# A nanobody on the loop and helices of ClpS

The surface covered by this nanobody consisted of a loop and neighbouring helices of ClpS, the ATP-dependent Clp protease adapter protein from Actinomycetota.

Target sequence: MRKVPMLEEQVETIPAASEFASQIWATVVWNDPINLMDYVQAVFQRHFGFSQARAHELMLQVHLTGRALVSKGPKERMEADVLAMHGYGLRSTLEPVTEVGE

Starting nanobody: QVQLVESGGGLVQAGGTLKLSCAASGSISGIYIMAWYRQAPGKQRELVASISRSGYTTYADSVKGRFTISKDNAENTLYLRMNSLKPEDTAVYYCKATKNRRLSSAAYWGQGTQVTVSS

Here is the predicted structure of the unmutated complex.
Amino acid sequence: MRKVPMLEEQVETIPAASEFASQIWATVVWNDPINLMDYVQAVFQRHFGFSQARAHELMLQVHLTGRALVSKGPKERMEADVLAMHGYGLRSTLEPVTEVGE
Amino acid sequence: QVQLVESGGGLVQAGGTLKLSCAASGSISGIYIMAWYRQAPGKQRELVASISRSGYTTYADSVKGRFTISKDNAENTLYLRMNSLKPEDTAVYYCKATKNRRLSSAAYWGQGTQVTVSS
Repeated sequence: MRKVPMLEEQVETIPAASEFASQIWATVVWNDPINLMDYVQAVFQRHFGFSQARAHELMLQVHLTGRALVSKGPKERMEADVLAMHGYGLRSTLEPVTEVGE
Repeated sequence: QVQLVESGGGLVQAGGTLKLSCAASGSISGIYIMAWYRQAPGKQRELVASISRSGYTTYADSVKGRFTISKDNAENTLYLRMNSLKPEDTAVYYCKATKNRRLSSAAYWGQGTQVTVSS
């Protein structure tokens, strides 16, 4: 006989730690007609600490496909990265990462 | 002006190989990046592979290990060697050239060459 669901309501109202822990955000940098490729690569190296090769790859992804995800993590850290990109003069936005929208 | 002319497309059975060419002519001095894109019916045009003037290459995940981009600087020709072709590689393939180093820069496009992979 199925018993009382009382504890399930507590579980239901307390967001599963997995939902908060699983919500990963991304900092996206978009293509723009103003910045030089070498400058964008240098920003990625300076701010994110990427190797020369990785920063170059991400810059090319922005150029060739229109955008790149340059950082993933908790929302507050990604918001800070977006603001930093704006400080460098790059076009940048924040978006949630989904399993389907990789 | 840069003119780009693709060739080498055609019909091929799954598992087969094709080599696409893109001949560049005109004011080709200063071309910084060349790339192959493809567009299947009903889909957005997507990057396949790129090569910089210095020879640095990139590939879409869907083609890594099967496709190879290269260029012949003496002939001003870009190549895409396509191995292990699959029906999902069926598309019109376009050559693109970029002449300046702005992140978003004016690009030159070829007219495209059809690749059809039968199952």

Residues are numbered sequentially along each chain, not by an antibody scheme. Structures and outcomes were computed, not measured, and every change in binding reflects how a model judged the variant's predicted interface.

At the start, the binder's CDR3 followed target residues N31 to M37, with binder L103 against target N31, V40, M59 and V62. CDR1 met target M37, while CDR2 and the framework covered target H56, L60, L64 and T65. Each variant was built on the incumbent, the best design so far, and compared with it. All edits were to the binder.

## CDR3 and the target loop

S104->N left predicted binding about the same, and was not kept. Like serine, asparagine hydrogen-bonded through its backbone to target N31 and D32, while its packing moved from D32 and P33 to N31 and D32. Binder R102 lost its packing on target L36.

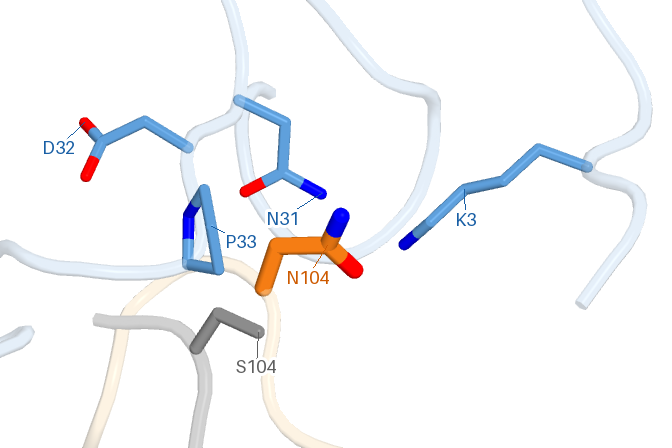
S104->N beside target N31, D32 and P33, with the old side chain gray, the new one orange and target residues blue. Only one of the repeated predictions is pictured each time, with dashes for its possible hydrogen bonds; only those that persist from model to model count as bonds in the text.

K99->V gave a predicted gain and became the incumbent. Neither residue had steady target contact, but neighbouring binder T98 gained a hydrogen bond to target H63. Valine, which is β-branched and favors extended backbones, may have helped position the base of CDR3.

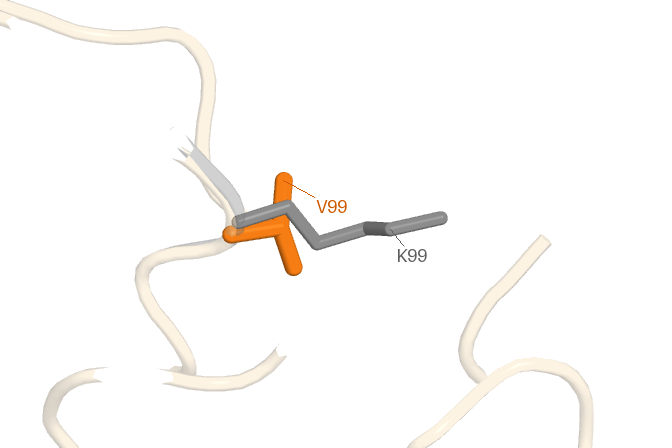
K99->V, with no target residue close enough to be drawn.

S52->T + T58->Y + S104->N was a poorer predicted binder and was dropped. In CDR2, T52 grazed target H56 and L60, and Y58 lay on target E57 where threonine had brushed L60 and L64. N104 kept its backbone bonds and had been neutral alone, which suggests the CDR2 pair, although the contacts showed no clear defect.

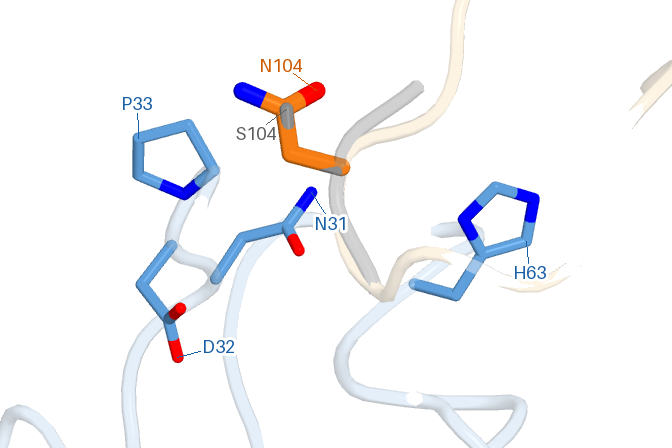
S104->N near target N31, D32, P33 and H63.

S104->G caused a large predicted loss, leaving no reliable pose, and was discarded. Glycine can make the same backbone bonds as serine, but has no side chain to rest on target D32 and P33. Lost packing or added flexibility could explain why it fared so differently from asparagine.

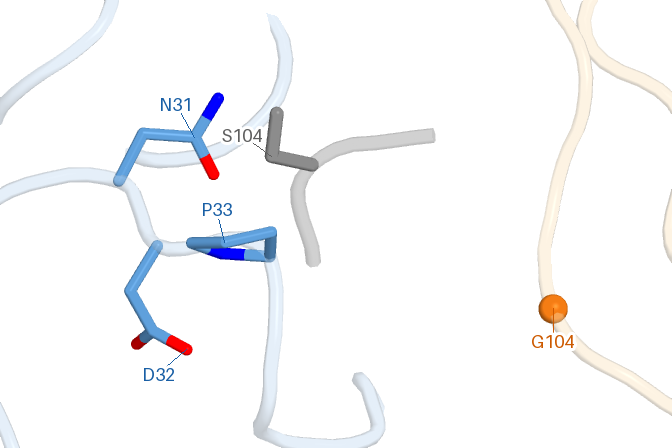
S104->G laid onto the earlier pose, beside target N31, D32 and P33.

## CDR2 and CDR3 across the helices and loop

R53->I + Y56->F + T58->N + V99->K was a much poorer predicted binder and was set aside. F56 kept tyrosine's packing on target H56 but not L60, N58 only skimmed target E57, and binder S50 left target L64. Positions 53 and 99 made no steady contact. Reduced hydrophobic packing and the reversal of the helpful valine edit may both have contributed.

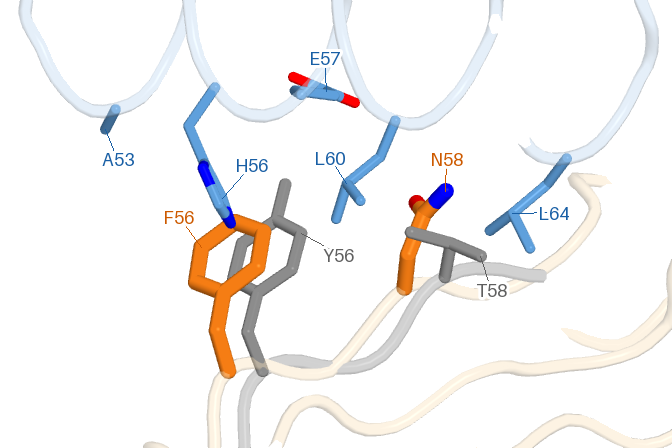
Y56->F and T58->N near target H56, E57, L60 and L64.

With S50->Y + Y56->W + R101->S + S104->T came a large predicted loss, so the incumbent stayed. No credible pose emerged. Larger rings may have crowded the site where binder S50 and Y56 had met target L64, H56 and L60, and serine could not replace the incumbent's salt bridge from R101 to target D38.

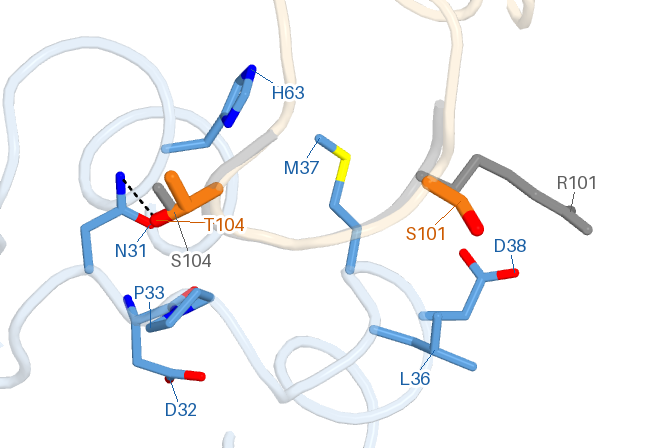
S104->T and R101->S near target N31, D32, P33, M37 and D38.

S50->V + L103->Y + S104->Y also produced a large predicted loss and was rejected, with no dependable placement. Leucine had fitted against the nonpolar target V40, M59 and V62, and serine against the target loop. Adjacent tyrosines may have been too bulky there, though valine at 50 could also have contributed.

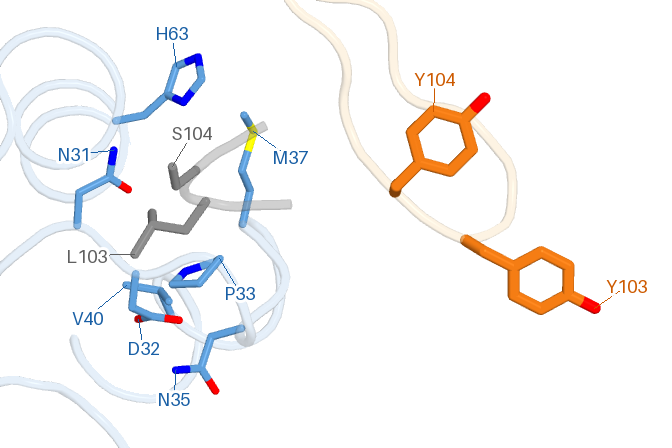
L103->Y and S104->Y laid onto the earlier pose, near target N31, D32, P33 and V40.

I33->W + S50->L + R102->Y + L103->N was a far poorer predicted binder, lacked a settled pose and was not retained. The edits enlarged the side chains facing target M37 and L64, removed the arginine bonded to the target I34 backbone, and made position 103 polar. Their effects could not be separated.

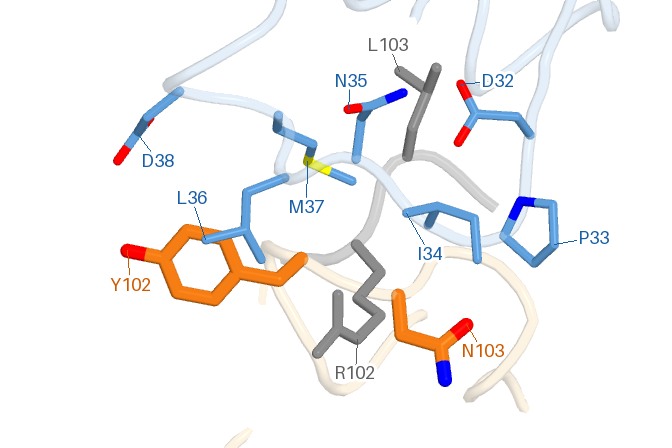
L103->N and R102->Y laid onto the earlier pose, along target I34, N35, L36 and M37.

R102->T alone brought a large predicted loss and was discarded, as the binder could no longer be placed with confidence. Arginine had hydrogen-bonded to the target I34 backbone and packed on L36. Threonine was probably too short to do the same.

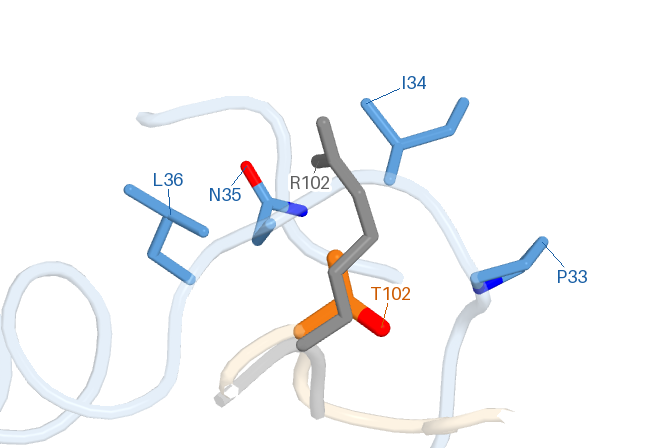
R102->T beside target P33, I34, N35 and L36.

R53->I + Y56->I + T58->Y + S104->N was a better predicted binder and replaced the incumbent. The pose shifted. I56 gave up tyrosine's packing and merely brushed target Q52, while Y58 hydrogen-bonded to target Q41 and packed on Q52, A53 and H56. I53 stayed out of contact, and N104 remained on the target loop. Binder Y32 gained a bond to target D38, whereas binder I33 left target M37 and binder Y37 traded its backbone bond to target L64 for packing. Y58 had earlier appeared in a loss beside Y56, so the smaller isoleucine may have allowed it a different seat.

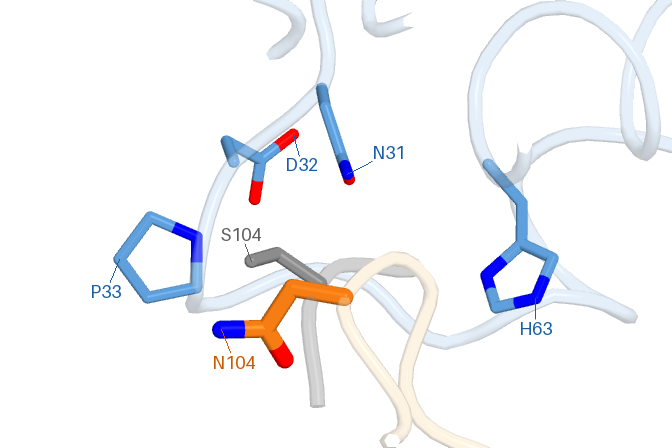
S104->N against target N31, D32, P33 and H63.

## Position 58 and the flanks of CDR3

Y58->F + R101->D + N104->R + A107->G led to a large predicted loss, without a trustworthy pose, and was dropped. Phenylalanine lacked the hydroxyl for target Q41, and aspartate placed a negative charge near target D38. Arginine added bulk by target P33, and glycine removed a light touch on target H63. Charge repulsion was one plausible cause among several.

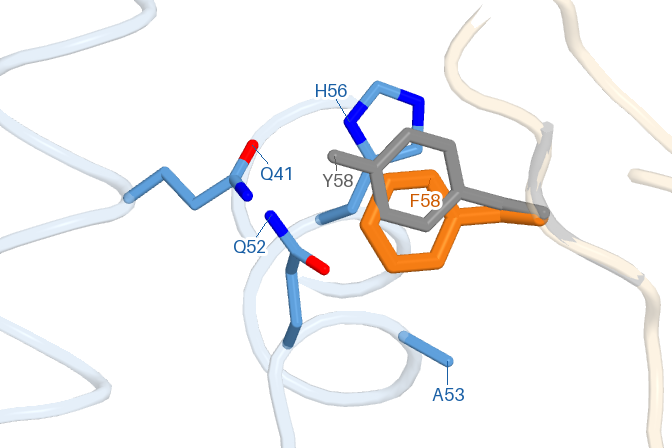
Y58->F laid onto the earlier pose, near target Q41, Q52, A53 and H56.

S52->T + Y58->N + N100->G + A106->D yielded a predicted gain and was carried forward, even though N58 lost tyrosine's contacts. T52 grazed target H56 and L60, G100 brushed target M37 as asparagine had, and position 106 stayed clear. Binder Y32 switched its bond from target D38 to H56, binder I33 packed on target L60, and binder Y37 regained its bond to the target L64 backbone. The edited residues' own contacts did not explain the gain.

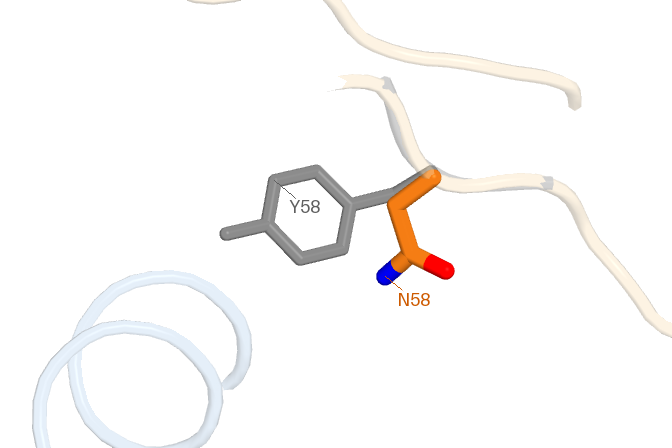
Y58->N, with the old binder laid onto the new pose and no target residue close enough to be drawn.

A35->I + I56->L + R101->K + L103->F was a much poorer predicted binder and was not adopted. I35 packed on target L60, L56 grazed target Q52, K101 kept the backbone bond to target M37, and F103 reproduced leucine's contacts. Binder I33 lost target L60, and binder Y32 and Y37 changed their bonding again. The contacts left the size of the loss unexplained, though the ring at 103 may have fitted less comfortably.

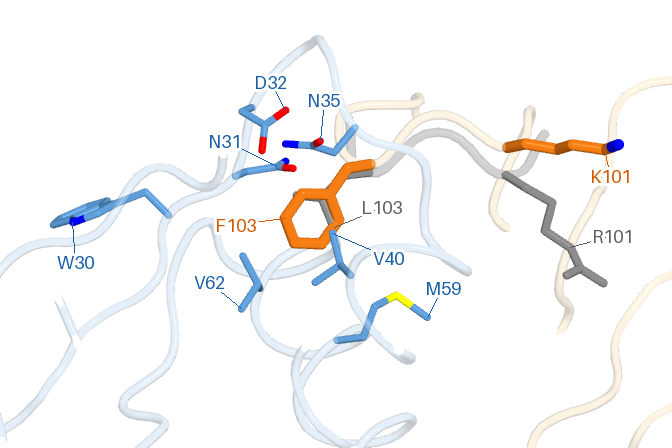
L103->F and R101->K, with target W30, N31, V40, M59 and V62.

S54->G + N58->Y + K96->V gave a predicted gain and became the incumbent. Y58 recovered its bond to target Q41 and its packing on Q52 and H56. Position 54 stayed out of contact, and V96 brushed target L64 where lysine had brushed H63. Binder Y32 returned to target D38, and binder L47 moved from target L64 to E57. The tyrosine was a plausible contributor, as was removing a charge near a hydrophobic residue, but neither was isolated.

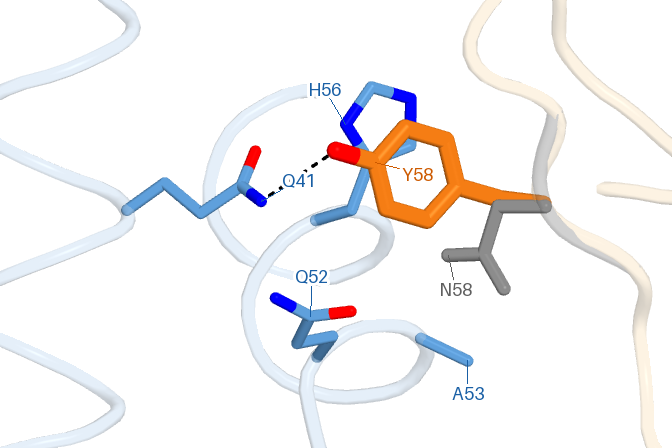
N58->Y near target Q41, Q52, A53 and H56, with the old binder laid onto the new pose.

## Position 50 and the helical face

I33->V + S50->D + S105->K resulted in a large predicted loss and was rejected. V33 still packed on target L60. D50 kept the hydrogen bond that serine now made to target H56, but packed on L60 instead of H56, possibly at a cost for burying its charge. K105 grazed target N31 rather than M37 and H63. Binder Y58 lost its bond to target Q41, and the backbone bond to target H63 passed from binder L103 to N104.

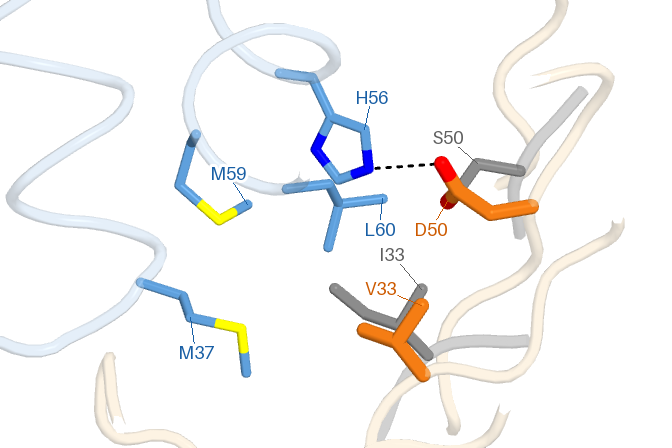
S50->D and I33->V near target M37, H56, M59 and L60.

S50->T + Y58->L + T98->V + S105->Y was a far poorer predicted binder, had no convincing pose and was discarded. Leucine could not hydrogen-bond to target Q41. The other edits added bulk by target H56, removed a hydroxyl by target M37 and H63, and put a ring where serine had only brushed that pair. No single cause could be assigned.

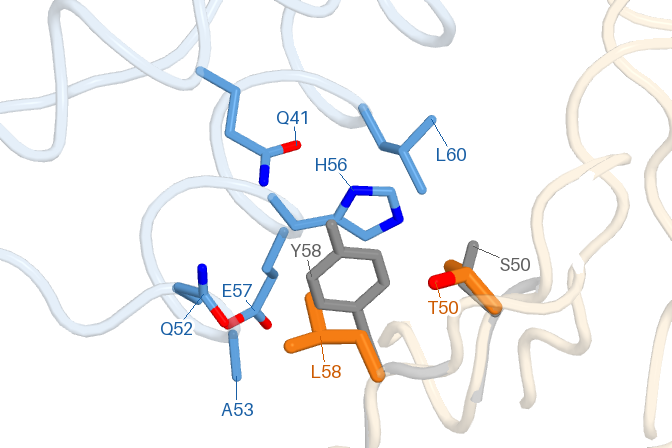
Y58->L and S50->T laid onto the earlier pose, near target Q41, Q52, H56 and L60.

## What the ClpS surface favors

The best design was a far better predicted binder than the start, with a confidently modelled interface. It carried S52->T + R53->I + S54->G + Y56->I + T58->Y + K96->V + K99->V + N100->G + S104->N + A106->D.

Final nanobody: QVQLVESGGGLVQAGGTLKLSCAASGSISGIYIMAWYRQAPGKQRELVASITIGGITYYADSVKGRFTISKDNAENTLYLRMNSLKPEDTAVYYCVATVGRRLNSDAYWGQGTQVTVSS

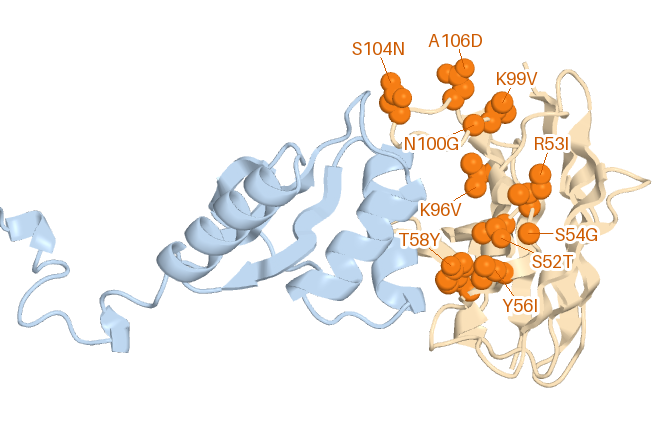
The final complex, with the target pale blue, the binder pale orange and side chains differing from the start as orange spheres.

The predictions favored a CDR3 that followed the target loop through backbone hydrogen bonds. On the binder, they favored R101 beside target D38, the long R102 reaching the I34 backbone, L103 against V40, M59 and V62, and serine or asparagine at 104 over D32 and P33. Valine was preferred to lysine at 99, despite making no steady contact.

Across the helices, the favored arrangement placed binder Y32 on target M37 and D38, T98 on M37 and H63, and a small, uncharged S50 on H56. Binder I33, L47, Y37 and W109 covered the hydrophobic target L60 and L64. Y58 bridged target Q41 and H56 when paired with I56, although it was not indispensable.

The clearest edits to avoid were threonine at 102 and glycine at 104, each a large predicted loss alone. Every replacement of S50, R101 or L103 also accompanied a large predicted loss, but only alongside other edits, so the case for keeping those residues was less direct.